# A minibinder against a DUF3297 family protein

The target is a DUF3297 family protein from a Betaproteobacteria bacterium: MTEPTEKPALPDHLSADPRSPHHHPAIFEHDIGIRLNDKERNDVEEYCISEGWVKVPVGNSRDRKGNPLTIKLKGKVEAYYR

The starting design is a 90-residue minibinder: GEMIVEIEAEVPEEDVDEEERRRLRRKFKRAIRRLREELPEGVEMEPEITAEELGDGLFKITLRIKLRYPKGYEDVIDLAIAKIAAVFDD

Predicted structure:
């Protein structure tokens, strides 16, 4: 029994990117809420609670040469199921 | 309130030459200027640029911006951050 029909515990570090080692497909079967500094955000691509940051979109996420570009917002992070 | 905004670019070591560093610095300066223009008076801004070798042929170049602002400015801060992301689009 490893397929949760119930909501698994939200991890400390979670990414919406399927290629990330922090991606957990079972979690994304559910609606996830993220708050940064007590304010809900709906544009979070990745979070880490212990390090205190969320990643948000940067237009095209790579520069002209294809190098990754990310924006992190640091603060108090809370994650929850809606 | 306080927020730290980090804009990170990971670049291959072979691409980290003087021309690319100048281009990235210009984009970082433009982002800083745009953020200042979008933020109301009373928001303090402390930008810093750092570089870090990641060890697998990559460097991480980071623009770190520390923001301090009155309570209630959160929406304006979020909008301003979203607008500076466009500086990095072509």
């Amino acid at each position: 029994m490893t397929e949760p029909t119930e909501k698994p515990a939200l991890p400390d570090h979670l990414s919406a990117d399927p290629r990330s080692p922090h991606h957990h497909p079972a979690i994304f079967e559910h609606d996830i809420g993220i708050r940064l500094n007590d304010k809900e955000r709906n544009d979070v691509e990745e979070y880490c609670i212990s390090e205190g940051w969320v990643k948000v979109p940067v237009g095209n996420s790579r520069d002209r040469k294809g190098n990754p570009l990310t924006i992190k917002l640091k603060g108090k992070v809370e994650a929850y199921y809606r | 309130g306080e927020m730290i905004v980090e804009i990170e670019a990971e670049v291959p070591e072979e691409d980290v030459d003087e021309e690319e560093r100048r281009r990235l610095r210009r984009k970082f300066k433009r982002a800083i200027r745009r953020l200042r223009e979008e933020l109301p008076e009373g928001v303090e801004m402390e930008p810093e640029i750092t570089a870090e070798e990641l060890g697998d042929g990559l460097f991480k170049i980071t623009l770190r911006i520390k923001l301090r602002y009155p309570k209630g400015y959160e929406d304006v801060i979020d909008l301003a951050i979203a607008k500076i992301a466009a500086v990095f689009d072509d």

The site centres on the target's strand from L69 to K74, which pairs with the binder's first strand through backbone hydrogen bonds. The binder's second helix lies against target V58, L69 and L73 and reaches K39 and R41, while its first helix approaches the target loop around R64. All structures and binding changes here are computed predictions, not observations.

Edits always name binder residues. Each design is made from the working design, the best so far, and compared with it.

## The paired strand and neighbouring helix

The first design is E8F + I81V + D90I. E8 forms a salt bridge with target K72, I81 packs against target L73, and D90 grazes target R64. This design is expected to be a weaker binder. F8 keeps the backbone bond to target T70 and leans on that residue, but the salt bridge is gone. V81 hardly reaches target L73, and I90 makes no lasting contact. Lost charge pairing and looser packing could both contribute.

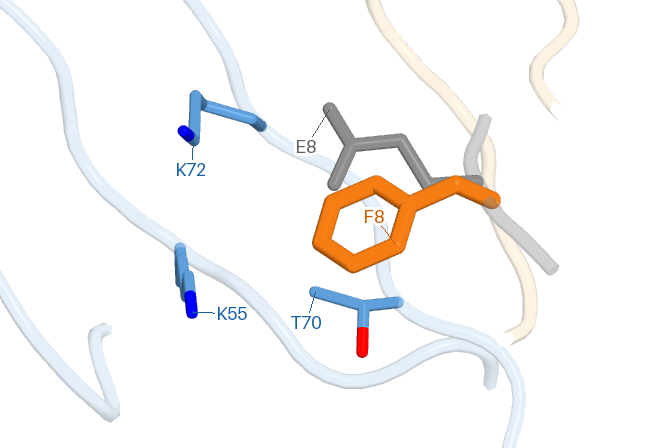
E8F beside target K55, T70 and K72, with the old side chain gray, the new one orange and target residues blue. These views use one predicted model apiece and draw its polar contacts as dashes; the text follows the consensus of the predictions, so the two can differ.

In I7V + E8D + D75Q, the old residues touch target I71, K72 and K39 respectively, the acids through salt bridges. A far weaker binder is expected. V7 still meets target I71, but the shorter D8 loses target K72 and neutral Q75 only brushes target K39. Giving up these charge pairs together may be the cost.

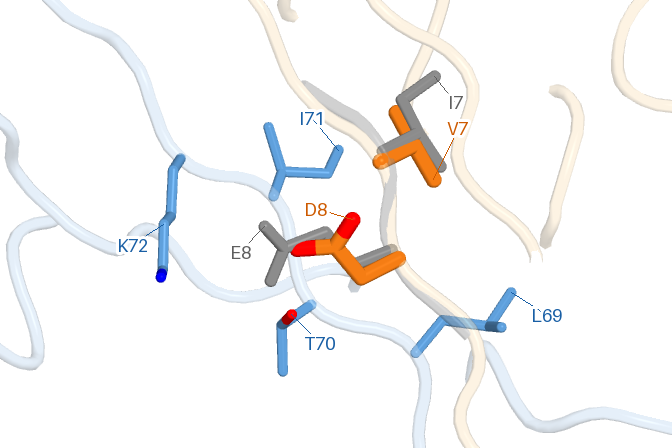
E8D and I7V beside target L69, T70, I71 and K72.

E6R + E8A + E10Y replaces glutamates along the paired strand. E6 and E8 bridge to target K74 and K72, and the backbone of E10 bonds to target P68. The result is expected to be a much weaker binder, and no reliable pose emerges. There are no new contacts to read, but arginine at 6 would plausibly be repelled by the target's lysines.

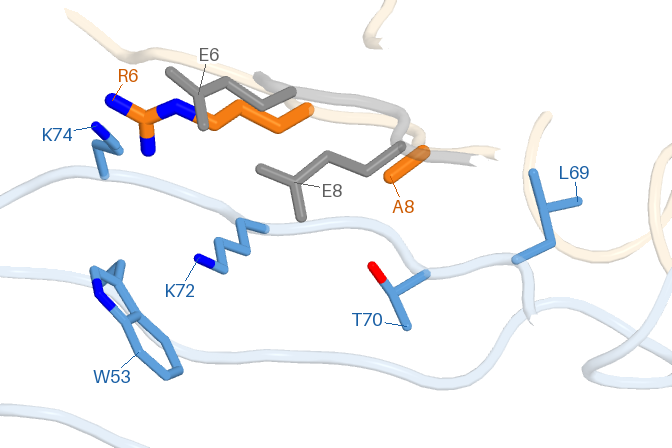
E6R and E8A laid onto the earlier pose, near target T70, K72 and K74.

Next is P12S + E74R + D78Y. P12 grazes target N67, E74 grazes target K39, and D78 pairs with target K39 and R41. This too is expected to be a far weaker binder, with its placement uncertain. Removing acids and adding arginine beside a positive patch probably spoils the charge match.

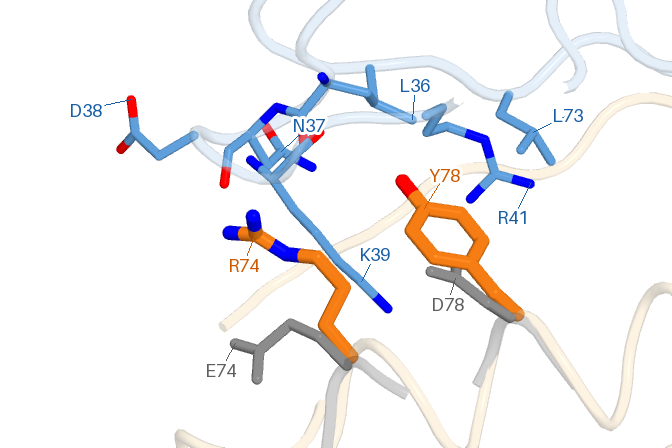
D78Y and E74R laid onto the earlier pose, near target N37, K39 and R41.

M3L + A9I + D89N changes M3, which rests on target L73, A9, which barely reaches target P68 and L69, and D89, which skims target G59 and N60. This one is expected to be a stronger binder and becomes the working design. L3 retains target L73, I9 packs against target L69, and N89 hydrogen-bonds to the backbone of target V58. Filling space at 9 and adding a polar contact at 89 are both plausible gains.

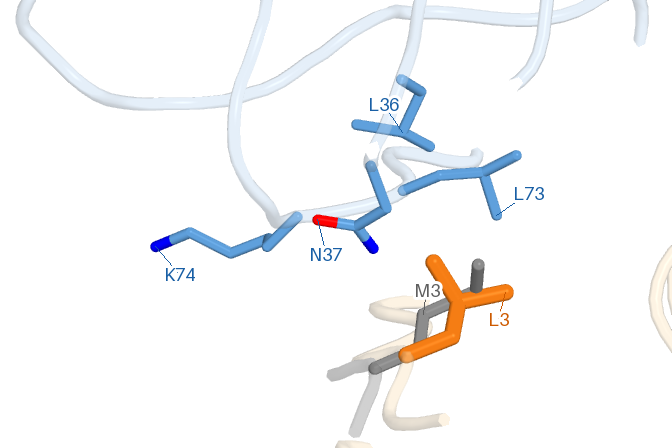
M3L beside target L36, N37, L73 and K74.

E6R + V11P + I81G alters the salt bridge to target K74 and the packing on target N67 and L73, in that order. The prediction is a much weaker binder with no dependable pose. Each edit is suspect: arginine reverses a charge, proline restricts the strand, and glycine removes a hydrophobic side chain from a helix.

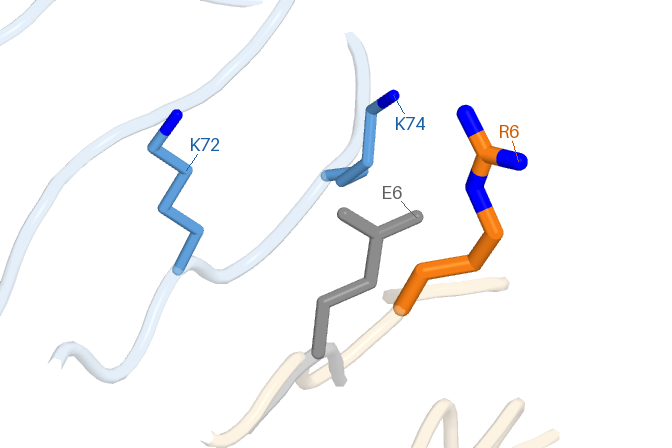
E6R laid onto the earlier pose, beside target K72 and K74.

## Along the strand and its flanks

For E2F + I4T + D90Q, the starting contacts are a backbone hydrogen bond from E2 to target N37, backbone pairing and packing between I4 and target K74, and a light touch from D90 on target R64. Expected binding is about the same, so the working design stays. F2 only grazes target N37 and Q90 has no steady partner, but T4 preserves the contacts of I4. Threonine, branched like isoleucine, probably suits the strand.

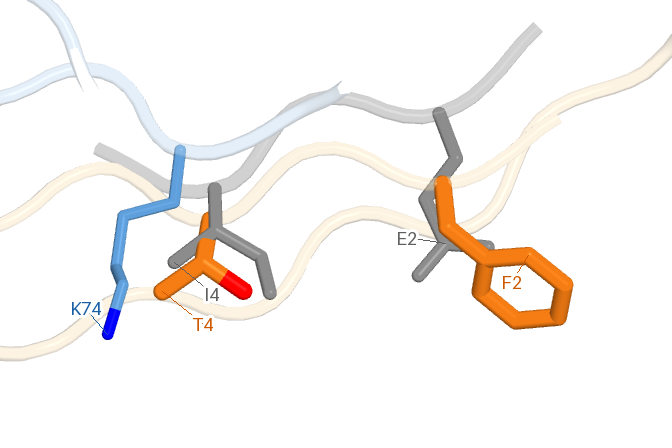
I4T and E2F, with target K74.

E10K + K27R + D75L edits E10, bonded to and resting on target P68, K27, near the like-charged target R64, and D75, paired with target K39. No real change in binding is expected. K10 keeps the backbone bond, R27 brushes target D63, and L75 loses contact. The salt bridge at 75 thus appears dispensable in this combination.

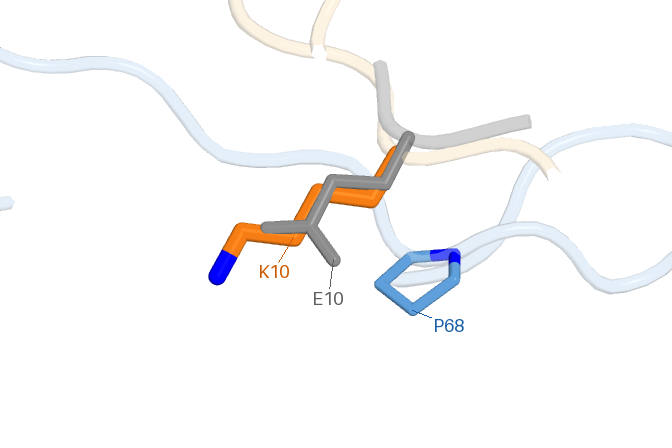
E10K beside target P68.

V5I + E8A + D78E changes the residues facing target L73, target K72, and target K39 and R41, respectively. The design is expected to be an equally good binder and is not carried forward. I5 still packs on target L73, while A8 keeps only its backbone bond. E78 bridges to target K39 and lies against target R41, though near the acidic target D43. Either the salt bridge at 8 is optional or the other edits offset its loss.

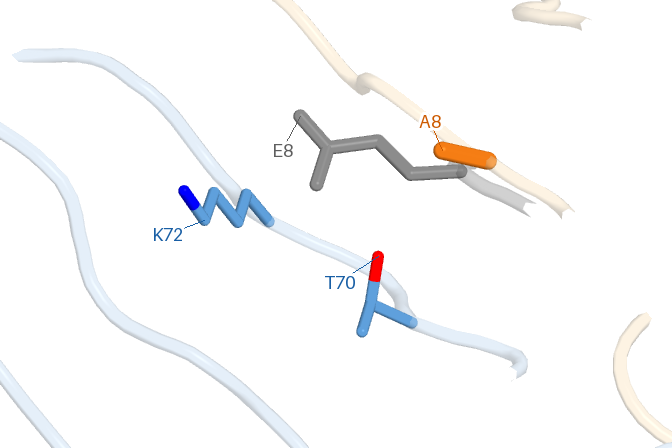
E8A beside target T70 and K72.

In E2L + E6Y + R23D, E2 starts bonded to target N37, E6 paired with target K74, and R23 close to the like-charged target K65. Again, predicted binding is essentially unchanged. L2 barely meets target N37, and Y6 keeps its backbone bond and packing on target K74 without the salt bridge. D23 bonds to the backbone of target R64, and binder D17 pairs with target K65. These loop contacts may balance losses along the strand, including the bond to target P68.

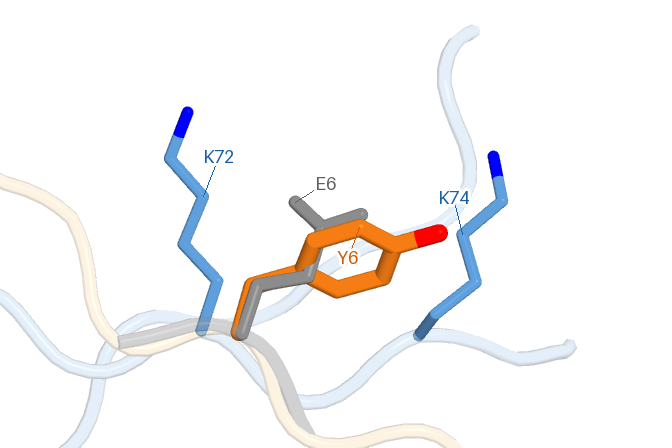
E6Y beside target K72 and K74.

V5A + E6A + I9V shortens side chains that pack on target L73, K74 and L69, respectively. A far weaker binder is expected. A5 and V9 scarcely touch the target, A6 retains only its backbone bond, and the backbone bonds to target T70 and P68 disappear. Side-chain packing probably helps hold the strands together.

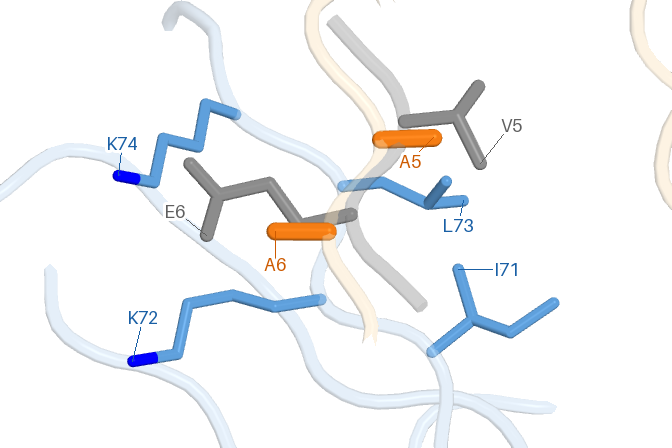
E6A and V5A beside target I71, K72, L73 and K74.

E8P + R23K + F88Y involves E8, which engages target T70 and K72, R23, near target K65, and F88, on target L69. It is expected to be a weaker binder. The pose shifts, with Y88 still on target L69 and K23 now near target R64. Proline has no backbone NH to donate, which likely explains the lost bond to target T70. The bond to target P68 goes too.

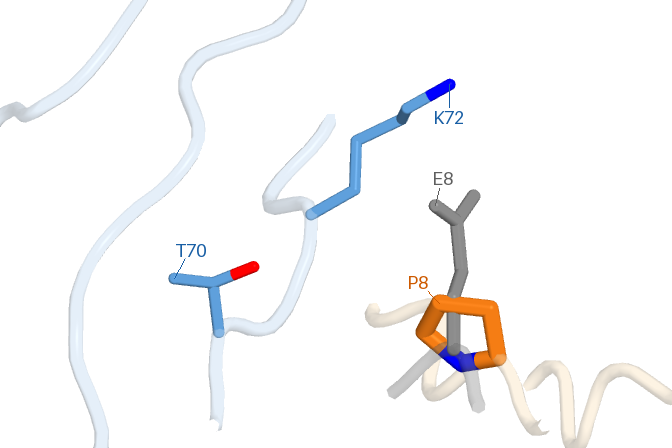
E8P beside target T70 and K72.

E6D + E8W + K27Y replaces the glutamates paired with target K74 and K72, and the lysine near target R64. This design is expected to be a much weaker binder. D6 keeps its salt bridge but no longer packs on target K74, W8 spreads over target K55, T70 and K72, and Y27 grazes target L69. The bond to target P68 and binder E20's salt bridge to target K65 are lost. The contacts do not fully explain so large a drop.

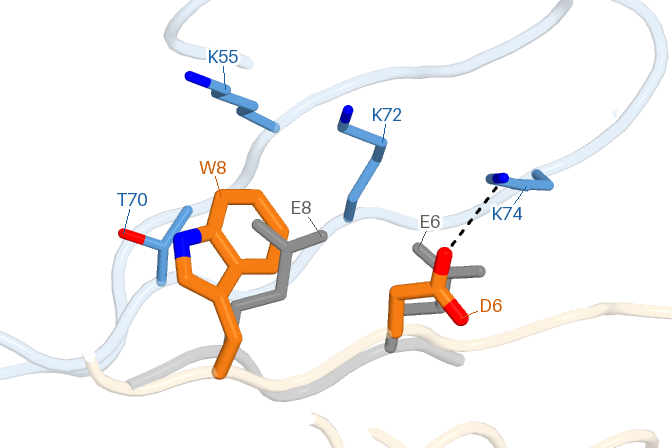
E8W and E6D beside target K55, T70, K72 and K74.

I9A + K60R + D90Q changes I9, packed on target L69, K60, which has no steady target contact, and D90, which skims target R64. The expectation is a weaker binder. A9 barely reaches target L69, neither R60 nor Q90 engages the target, and contacts with target K72 and P68 fall away. Since D90Q appeared in an earlier neutral design, lost bulk at 9 is the likeliest cause.

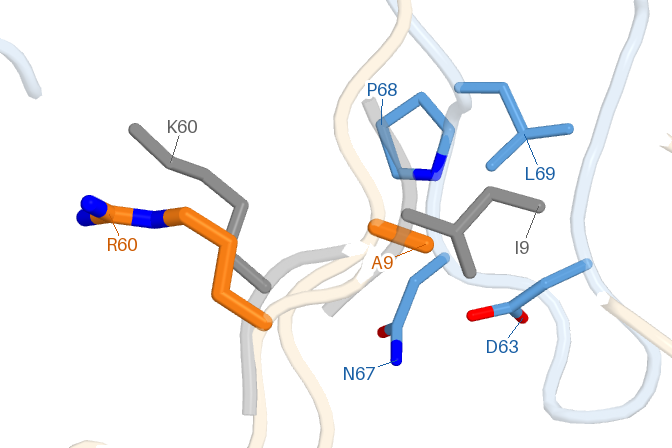
I9A and K60R, with target D63, N67, P68 and L69.

## The second helix and the target's loops

D78E + L79M + F88M edits D78, paired with target K39 and R41, L79, without a steady partner, and F88, on target L69. It is expected to be a stronger binder and becomes the working design. The longer E78 keeps the salt bridges and adds packing on target R41, despite nearing target D43. M79 stays off the target, M88 retains target L69, and binder N89 now bonds to the backbone of target R62. D78E also appeared in a neutral design, so the gain may depend on the combination.

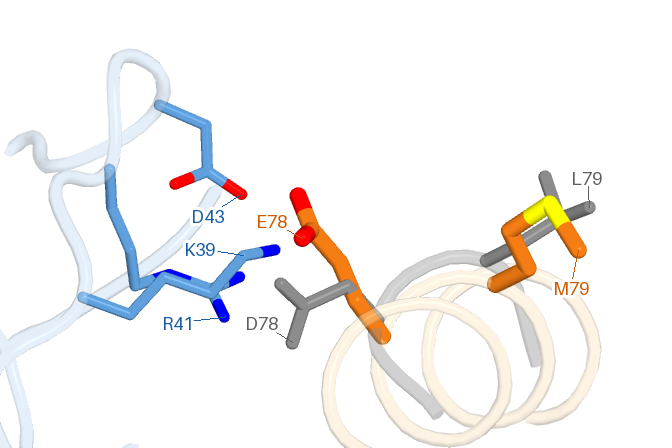
D78E and L79M, with target K39, R41 and D43.

In the new working design, E74 rests on target K39, N89 bonds to the backbone of target R62 and R64, and D90 forms a hydrogen bond and a salt bridge with target R64. E74Q + N89T + D90N replaces all of them and is expected to be a weaker binder. The pose moves, Q74 and N90 lose contact, T89 settles against target L69, and the strand's bond to target T70 is lost. The helix end appears to help anchor the target loop.

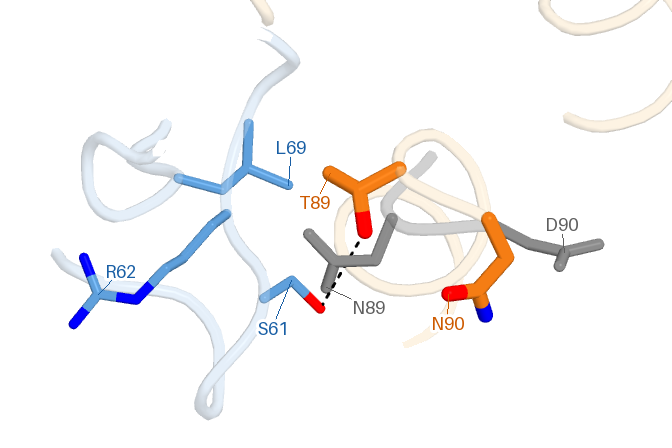
N89T and D90N with the old binder laid onto the new pose, near target S61, R62 and L69.

## Around target K72, L73 and K74

L3R + E8T + I81A changes L3 and I81, both packed on target L73, and E8, paired with target K72. A far weaker binder is expected, and no trustworthy pose is found. Putting a charge at 3 while shrinking 81 probably breaks up the hydrophobic cover over target L73.

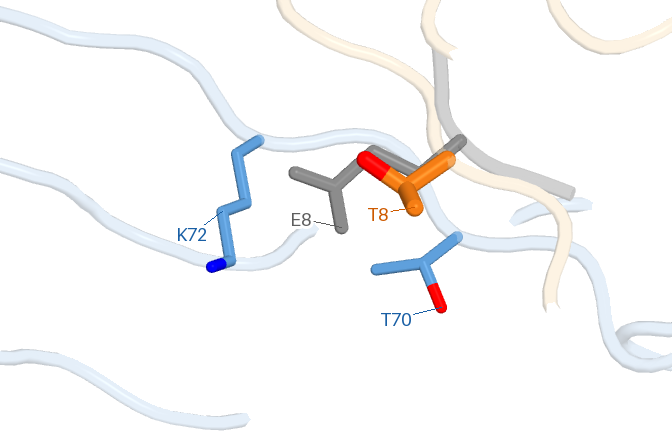
E8T laid onto the earlier pose, beside target T70 and K72.

E6A + P12S + R23E edits E6, paired with and packed on target K74, P12, which grazes target N67, and R23, which bridges to target D63 and lies against target K65. The design is expected to be a weaker binder. A6 keeps only its backbone bond, S12 loses contact, E23 pairs with target K65, and binder N89 lets go of target R62. Given that tyrosine was tolerated at 6, lost packing there may matter more than lost charge.

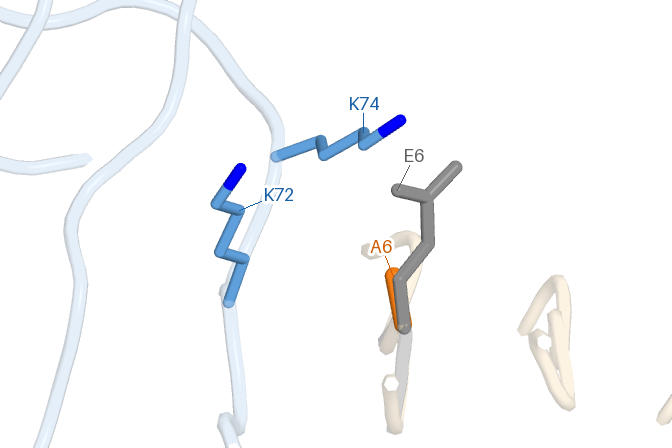
E6A beside target K72 and K74.

## The whole interface

The best design carries M3L + A9I + D78E + L79M + F88M + D89N and is expected to be a stronger binder than the start, with a confidently predicted interface: GELIVEIEIEVPEEDVDEEERRRLRRKFKRAIRRLREELPEGVEMEPEITAEELGDGLFKITLRIKLRYPKGYEDVIEMAIAKIAAVMND

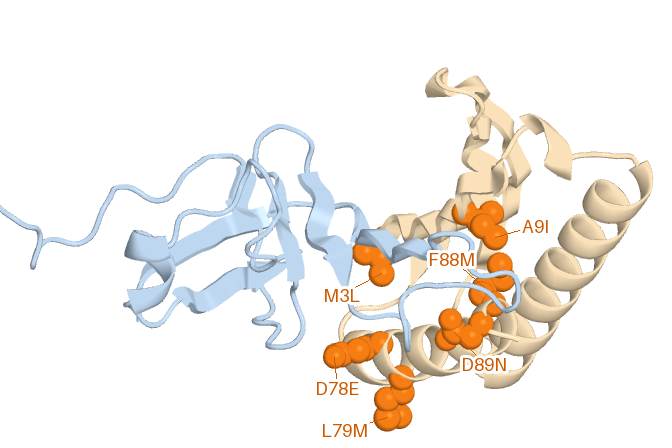
The final complex, with the target pale blue, the binder pale orange and side chains that differ from the start as orange spheres.

The predictions favor a binder strand whose positions 4, 6, 8 and 10 pair with the backbone of target K74, K72, T70 and P68. They favor hydrophobic side chains at 3, 5 and 81 around target L73, at 7 against target I71, and at 88 against target L69, with a small alanine at 85 beside target V58. Isoleucine fares better than smaller residues at 9, where it ends up against target D63 and N67.

The target's positive surface suits acids: glutamate at 6 and 8 for target K74 and K72, and at 78 for target K39 and R41. Tyrosine at 6, alanine at 8 and leucine at 75 are each tolerated in one combination, so not every salt bridge seems essential. N89 and D90 supply polar contacts to the loop at target R62 and R64.

Because edits come in groups, the cautions are inferences. The predictions favor avoiding arginine at 3, 6 or 74, proline within the paired strand, shorter side chains at 5, 6, 9 or 81, and the loss of several acidic contacts at once.